Review of a minibinder against a bacterial VOC family protein

The target was a bacterial VOC family protein with this sequence: MADSPLTGIAHIGLRVFELARSRAFYDQLGFEFIMGPVGPEPIALLRHPAGIELNLILNGISGDAGNMLMDAVDKHAGYTHVAFEVRDMAQTQEMLRTAGIAVTEGPIDFPGGARALFIRDPDRNVVELNQPAT

The starting minibinder had this sequence: MLTVEELLEKLEEYYEDGVTPEEVQEVVDIVLELAELLNLDDEEQENIDEIIKNFKRRPPEDKKLIIGYFIEVFYEALGDDDDDFFDRFFFRR

The two are predicted to dock like this:
Amino acid sequence: MADSPLTGIAHIGLRVFELARSRAFYDQLGFEFIMGPVGPEPIALLRHPAGIELNLILNGISGDAGNMLMDAVDKHAGYTHVAFEVRDMAQTQEMLRTAGIAVTEGPIDFPGGARALFIRDPDRNVVELNQPAT
Amino acid sequence: MLTVEELLEKLEEYYEDGVTPEEVQEVVDIVLELAELLNLDDEEQENIDEIIKNFKRRPPEDKKLIIGYFIEVFYEALGDDDDDFFDRFFFRR
């Protein structure tokens, strides 16, 4: 019953190894490059027409240094993935096929009618594409 | 004919005040003139060209972010490492 001051998600910050390939991947999902790199980290700002802001953070170790969360055998604490809503799983699968993006798990049908599938970005970060129940 | 400093002042005013549809072309012209005057390298120029070609269709909040980005790029090209400007316009993390 408490009124939380939170009103939504402002943006997602995602550290990436290389700007160009991450931009190309998220472009295939419909994100548009707005501006950058800029600022002390720096960041490149992407925005999806659905209202999703994604900041690609460029101050990380580059190359094949590995993704500490995703590559480790041991399960470490941390945000494991982002889930984007999609309107149609069949359309989503066709988009991924056309873009050459492999589905790494699913589609999975959940009780209640939701469906999801999982993909990996170029740095092996997990992205879930989730069609909510109607 | 405006100097680099005068062009930057106009960009800063657009950053603070916003850009009307009638003013969009002036902002584009200022950005492209500054890029030429400051002799940016090919990679920076390609990035500016990519961002500016879509400027007109961006909503106002994105226009503001884009103008702030250009101001940062141009101050950096002048060799101005003044963190006060960056903190004032791009304190986002």
């Amino acid at each position: 019953m408490a009124d939380s001051p939170l009103t939504g998600i402002a943006h997602i910050g995602l550290r990436v190894f290389e700007l160009a390939r991450s931009r190309a991947f998220y472009d295939q999902l419909g994100f548009e490059f707005i501006m950058g790199p800029v600022g002390p980290e720096p960041i490149a700002l992407l925005r999806h027409p659905a209202g999703i802001e994604l900041n690609l953070i460029l101050n990380g170790i580059s190359g094949d240094a590995g993704n500490m969360l995703m590559d480790a055998v041991d399960k470490h604490a941390g945000y494991t993935h982002v889930a984007f809503e999609v309107r149609d799983m069949a359309q989503t699968q066709e988009m991924l096929r056309t873009a050459g993006i492999a589905v790494t798990e699913g589609p999975i049908d959940f009780p209640g009618g939701a469906r999801a599938l999982f993909i990996r970005d170029p740095d092996r970060n997990v992205v879930e594409l989730n069609q909510p129940a109607t | 004919m405006l100097t680099v400093e005068e062009l930057l002042e106009k960009l800063e005013e657009y950053y603070e005040d916003g850009v009307t549809p009638e003013e969009v072309q002036e902002v584009v012209d200022i950005v492209l003139e500054l890029a030429e005057l400051l002799n940016l390298d090919d990679e920076e120029q390609e990035n500016i060209d990519e961002i500016i070609k879509n400027f007109k269709r961006r909503p106002p909040e994105d226009k503001k972010l884009i103008i702030g980005y250009f101001i940062e790029v141009f101050y950096e090209a002048l060799g101005d490492d003044d963190d006060d400007f960056f903190d004032r316009f791009f304190f986002r993390r």

All structures and binding effects described here came from computation rather than measurement.

With Glu50 to Trp, Ile51 to Met and Phe86 to Ile, the binder was predicted to hold the target far less firmly. Glu50 had formed a salt bridge with target Arg23, and Ile51 had rested against target Phe33 and Met35, while Phe86 had no lasting contact. This candidate could not be placed reliably, so the starting sequence remained the working design.

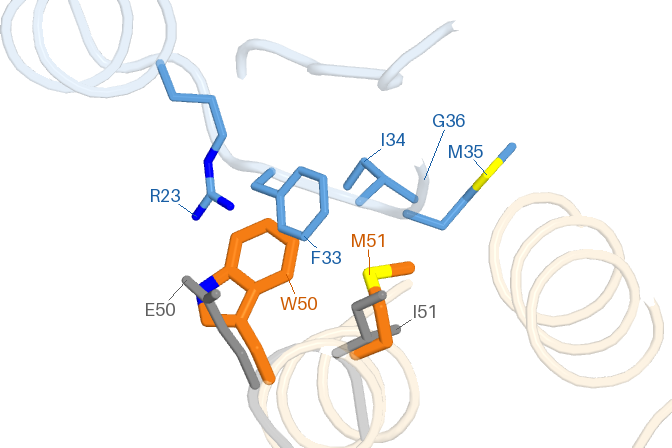
Glu50 to Trp and Ile51 to Met are overlaid on the earlier pose, old side chains gray and new orange, with target Arg23, Phe33 and Met35 in blue. Each close-up shows one of several predicted models, with close polar atoms joined by dashes; the text follows the consensus of the predictions, so the two can differ.

In simulations, the Glu50 to Gln variant was predicted to bind less favorably than the working design. Glutamine still reached target Arg23, but a hydrogen bond replaced the salt bridge. The two side chains are similar in size, which suggested that the negative charge itself mattered.

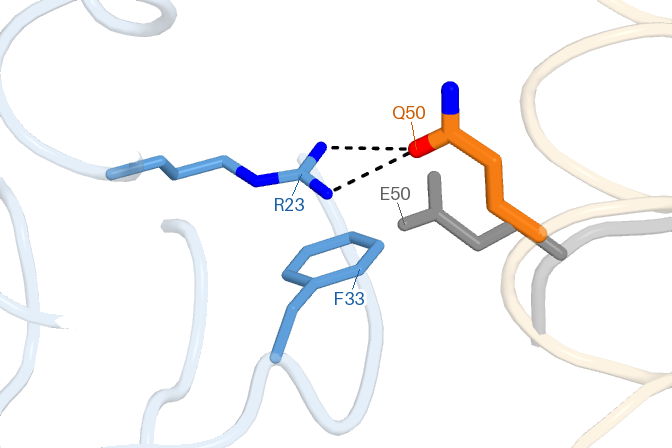
Glu50 to Gln is shown beside target Arg23 and Phe33.

Mutating Ile51 to Phe, Phe86 to Thr and Phe90 to Ile sharply lowered predicted affinity. Ile51 and Phe90 had both leaned on target Met35. A rigid ring may have crowded position 51, but the modelled complex was too uncertain to tell.

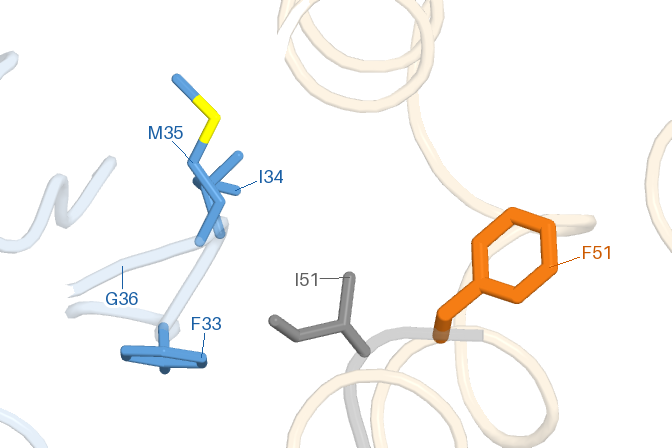
Ile51 to Phe is shown with target Phe33 through Gly36.

With Glu46 to Ala and Leu65 to Lys, the binder was expected to hold the target more firmly, and this became the working design. Position 46 had no steady contact before or after. In helix 4, Leu65 had only grazed target Met35, Leu45 and Arg47, whereas lysine lay along target Leu45 and formed a salt bridge with target Glu53. That pairing probably outweighed repulsion from target Arg47, although neither mutation was tried alone.

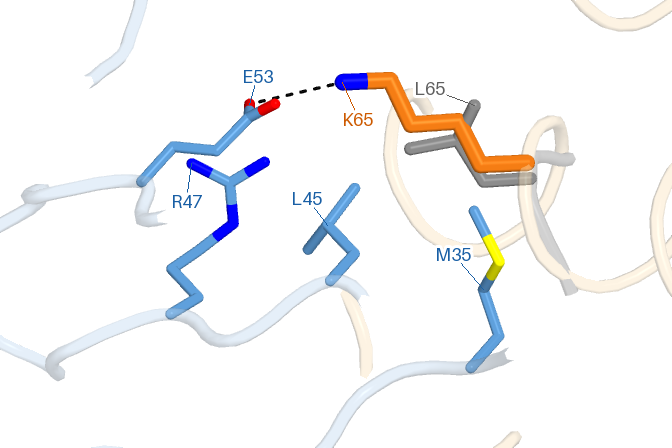
Leu65 to Lys is shown among target Met35, Leu45, Arg47 and Glu53.

The candidate with Asp62 to Thr and Arg93 to Tyr was computed to bind about as favorably as the working design, and was not kept. Thr62 still touched target Ile34, but binder positions 61 and 62 lost their salt bridges to target Arg47. At the binder's tail, Tyr93 gained contact with target Glu41 and Ile57, so gains and losses may have cancelled.

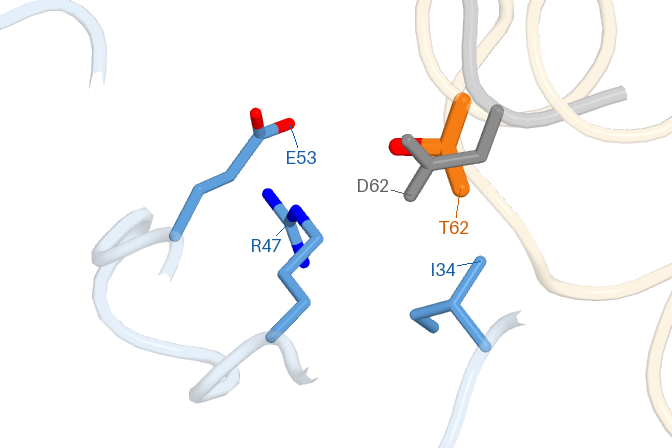
Asp62 to Thr is shown near target Ile34, Arg47 and Glu53.

Combining Asp62 to Gly, Lys65 to Tyr and Tyr69 to His greatly lowered computed affinity. No dependable complex emerged. The mutations removed charges paired with target Arg47 and Glu53 and shrank the ring covering target Met35, Gly36 and Val38. Glycine may also have loosened helix 4.

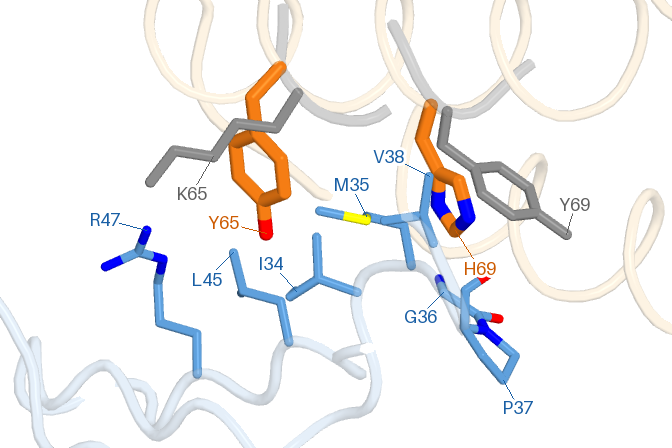
Tyr69 to His and Lys65 to Tyr are overlaid on the earlier pose near target Met35, Val38 and Leu45.

With Asn47 to Met, Ile66 to Trp and Tyr69 to His, the modelled binder held the target far less firmly. Its placement was uncertain. Methionine could not donate Asn47's hydrogen bond to the backbone of target Gly36, and tryptophan may have been too bulky where Ile66 had met target Ile34 and Met35.

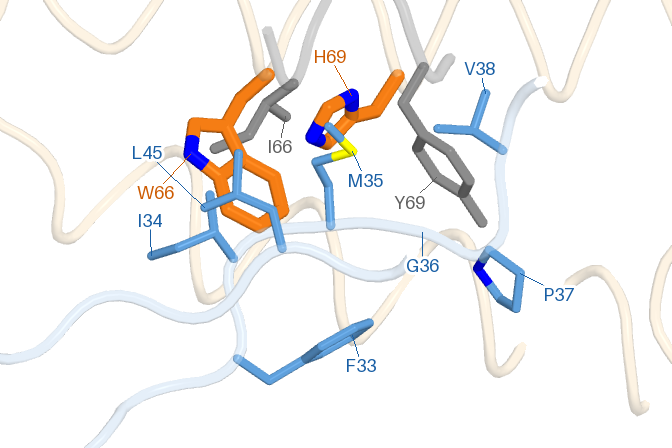
Tyr69 to His and Ile66 to Trp are overlaid on the earlier pose near target Ile34, Met35 and Val38.

The candidate with Glu50 to Tyr and Asp62 to Glu was predicted to bind far less favorably than the working design. The original acids had paired with target Arg23 and Arg47, respectively. Losing the charge at position 50 was a plausible cause, but without a trustworthy structure, the longer side chain at 62 also remained suspect.

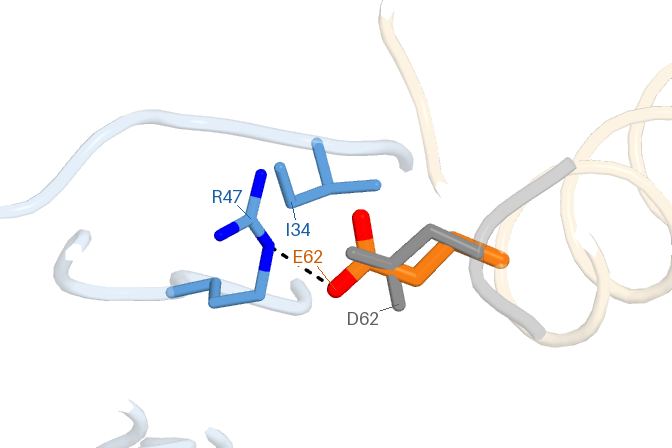
Asp62 to Glu is shown beside target Ile34 and Arg47.

Arg58 to Gln, on its own, steeply lowered predicted affinity. From a binder loop, the arginine had formed a salt bridge with target Glu32, hydrogen bonded to the backbone of target Phe33 and lain against target Ile34. Glutamine, shorter and neutral, gave no convincing arrangement and presumably could not fill those roles together.

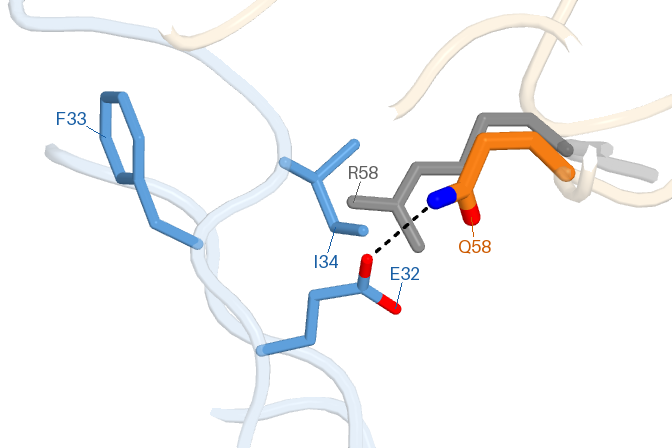
Arg58 to Gln is shown with target Glu32, Phe33 and Ile34.

With Asn47 to His and Phe91 to Tyr, the binder's predicted hold was far weaker. Asn47 had bonded to the backbone of target Gly36, while Phe91 had only brushed target Pro40. Histidine may have fitted poorly, but the new contacts could not be established.

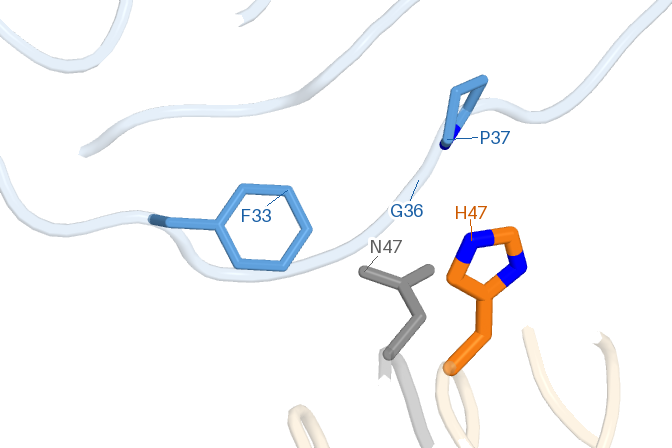
Asn47 to His is shown near target Phe33, Gly36 and Pro37.

In simulations, the variant with Asn47 to Gln and Glu50 to Met was computed to bind far less favorably. It found no clear position on the target. Methionine gave up the salt bridge to target Arg23, and the longer amide may have missed the backbone of target Gly36.

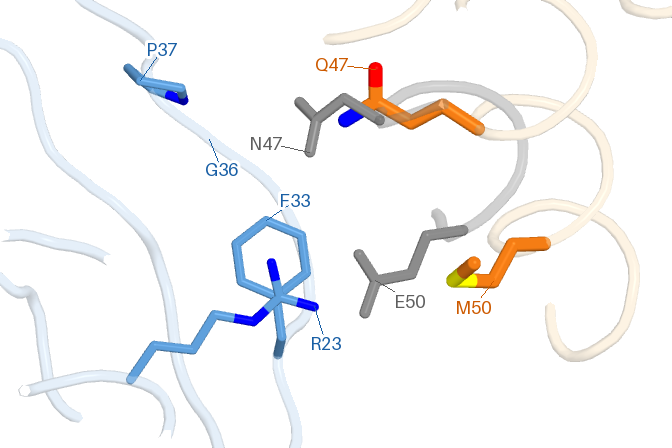
Asn47 to Gln and Glu50 to Met are shown with target Arg23, Phe33 and Gly36.

Arg58 to Met greatly reduced computed affinity. Methionine offered a long, flexible chain for target Ile34 but no charge or hydrogen bond donor for target Glu32 and Phe33. The complex was poorly defined, suggesting that hydrophobic contact alone was insufficient here.

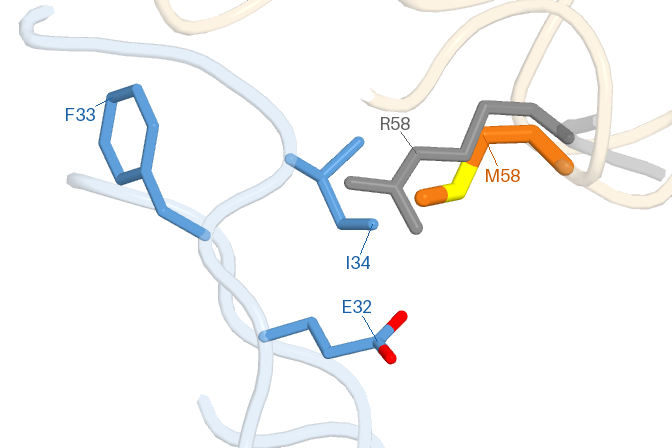
Arg58 to Met is shown beside target Glu32, Phe33 and Ile34.

With Ile51 to Ala, Arg57 to Lys and Lys65 to Ile, the binder was predicted to hold far less firmly. Ala51 lost target Phe33 and Met35, and Lys57 lost target Glu32 despite keeping its charge. Ile65 touched target Met35 and Leu45 but could not pair with target Glu53. The binder shifted, trading its hydrogen bonds to the target backbone for others that apparently did not compensate.

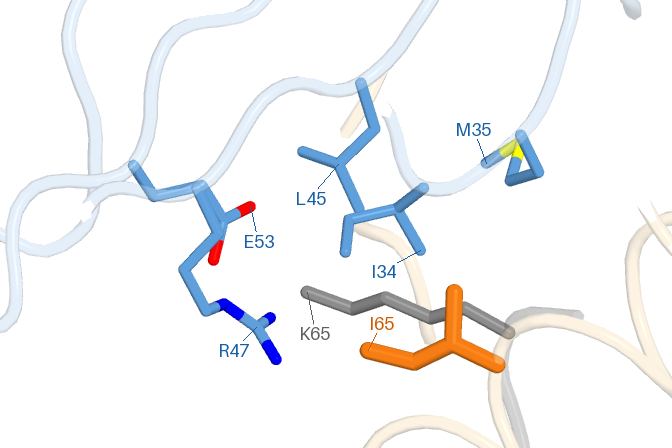
Lys65 to Ile is shown among target Met35, Leu45 and Glu53.

The candidate with Arg58 to Glu and Ile66 to Leu was expected to bind far less favorably. An acid now replaced the partner of target Glu32, probably repelling it. No reliable structure showed whether leucine preserved Ile66's contact with target Ile34 and Met35.

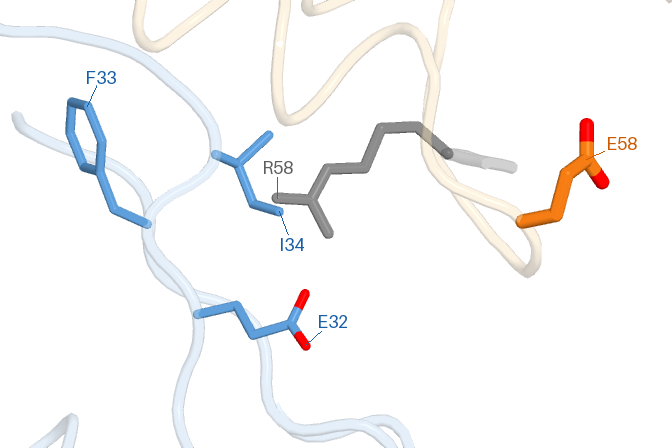
Arg58 to Glu is overlaid on the earlier pose beside target Glu32, Phe33 and Ile34.

Glu72 to Val left predicted affinity about unchanged and was not carried forward. Valine kept the contact with target Val38 but lost a hydrogen bond to the backbone of target Gly39. Binder Phe90 settled against target Met35 and Val38, perhaps offsetting that loss.

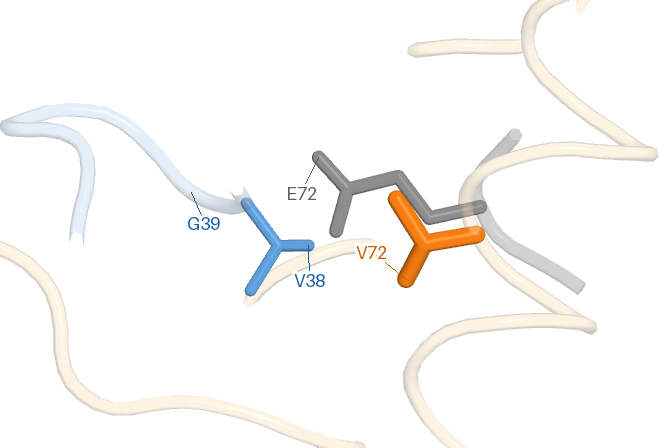
Glu72 to Val is shown with target Val38 and Gly39.

With Pro59 to Thr, the modelled binder held the target more firmly and became the working design. Neither residue made steady contact from this loop, and binder Asp62 lost some packing against target Arg47, so the contacts did not explain the gain. Removing proline may have relaxed the backbone beside binder Arg58.

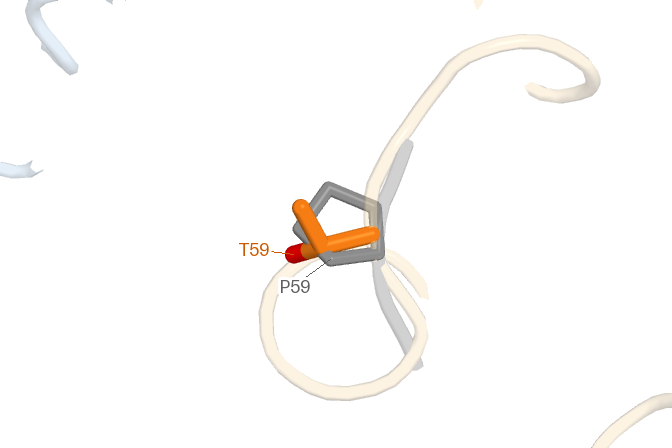
Pro59 to Thr is shown with no target residue close enough to draw.

In simulations, the candidate with Leu40 to Ile, Asn47 to Phe and Ile66 to Val was predicted to bind more favorably, and all three mutations joined the working design. Phe47 exchanged the hydrogen bond to target Gly36 for contact with a hydrophobic patch of target Leu19, Phe33 and Pro37. Val66 kept target Met35 but lost target Ile34, and position 40 still made no steady contact. The new ring seemed the likeliest contributor, though it was not tested alone.

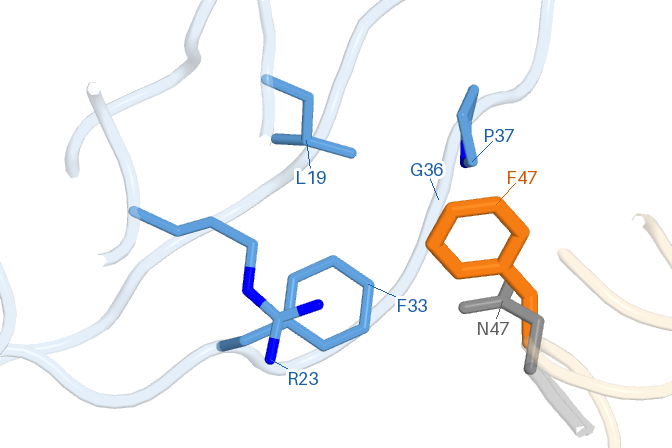
Asn47 to Phe is shown among target Leu19, Phe33 and Pro37.

Mutating Phe47 to Asn, Ile51 to Ala and Lys65 to Ile sharply lowered expected affinity. Asn47 only skimmed target Gly36 and Pro37, Ala51 kept target Met35 but lost target Phe33, and Ile65 gave up the salt bridge to target Glu53. Lost hydrophobic cover and lost charge pairing may both have contributed.

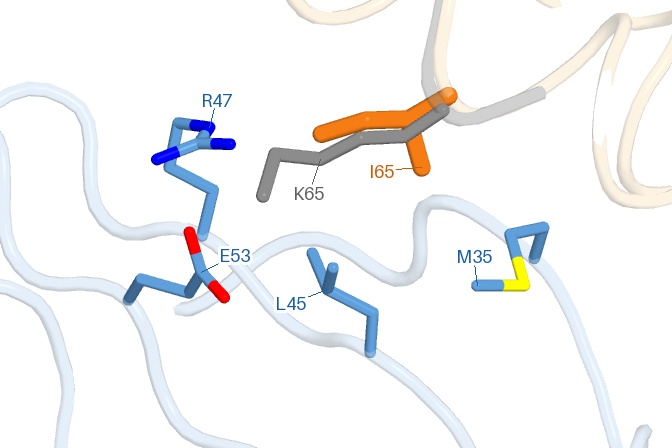
Lys65 to Ile is shown near target Met35, Leu45, Arg47 and Glu53.

With Phe47 to Tyr, Glu50 to Arg and Glu72 to Asp, the binder's computed hold was far weaker. Its position could not be trusted. Arg50 may have repelled target Arg23, the tyrosine hydroxyl may have suited the hydrophobic patch poorly, and Asp72 may have fallen short of target Gly39.

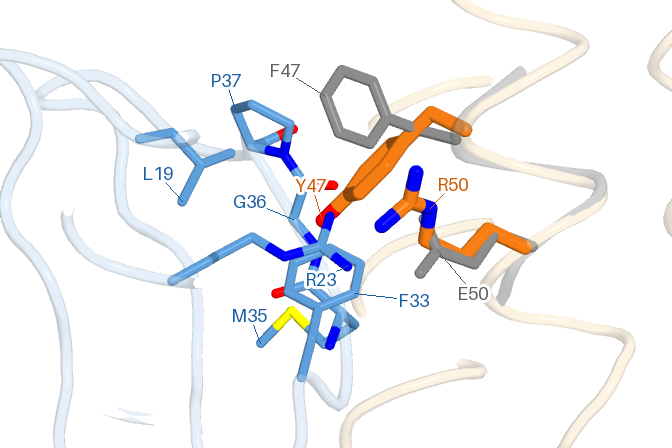
Phe47 to Tyr and Glu50 to Arg are overlaid on the earlier pose near target Leu19, Arg23 and Phe33.

The best design overall carried Leu40 to Ile, Glu46 to Ala, Asn47 to Phe, Pro59 to Thr, Leu65 to Lys and Ile66 to Val. It was predicted to bind far better than the start, through a confidently modelled interface, and had this sequence: MLTVEELLEKLEEYYEDGVTPEEVQEVVDIVLELAELLNIDDEEQAFIDEIIKNFKRRTPEDKKKVIGYFIEVFYEALGDDDDDFFDRFFFRR

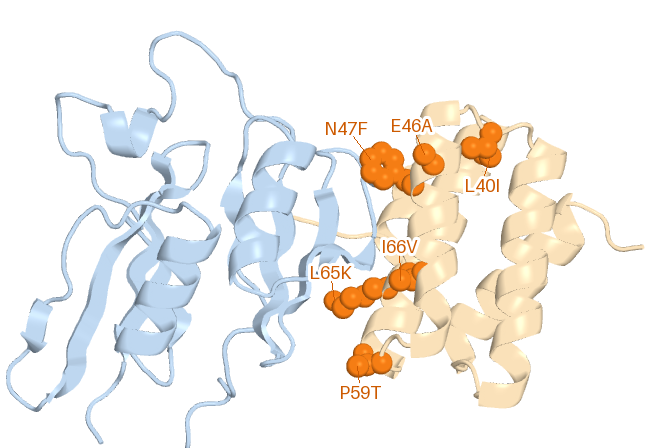
The whole final complex is shown with the target pale blue, the binder pale orange and the mutated side chains as orange spheres.

The predictions favored hydrophobic cover along the target from Phe33 to Val38. Binder Phe47 and Ile51 supplied an aromatic ring and a branched chain over target Phe33, while binder Val66, Tyr69 and Phe91 gathered around target Met35. Complementary charges surrounded this core: binder Glu50 for target Arg23, binder Arg57 and Arg58 for target Glu32, binder Glu61 and Asp62 for target Arg47, and binder Lys65 for target Glu53.

Single mutations gave the clearest predicted preferences, namely arginine at binder position 58, glutamate at 50 and threonine over proline at 59, while 72 tolerated valine. The predictions disfavored every replacement tried for Arg58 or Glu50. They also argued against resizing Ile51, placing tryptophan at 66 or histidine at 69, and removing the charge at 65, although those warnings came only from combined mutations.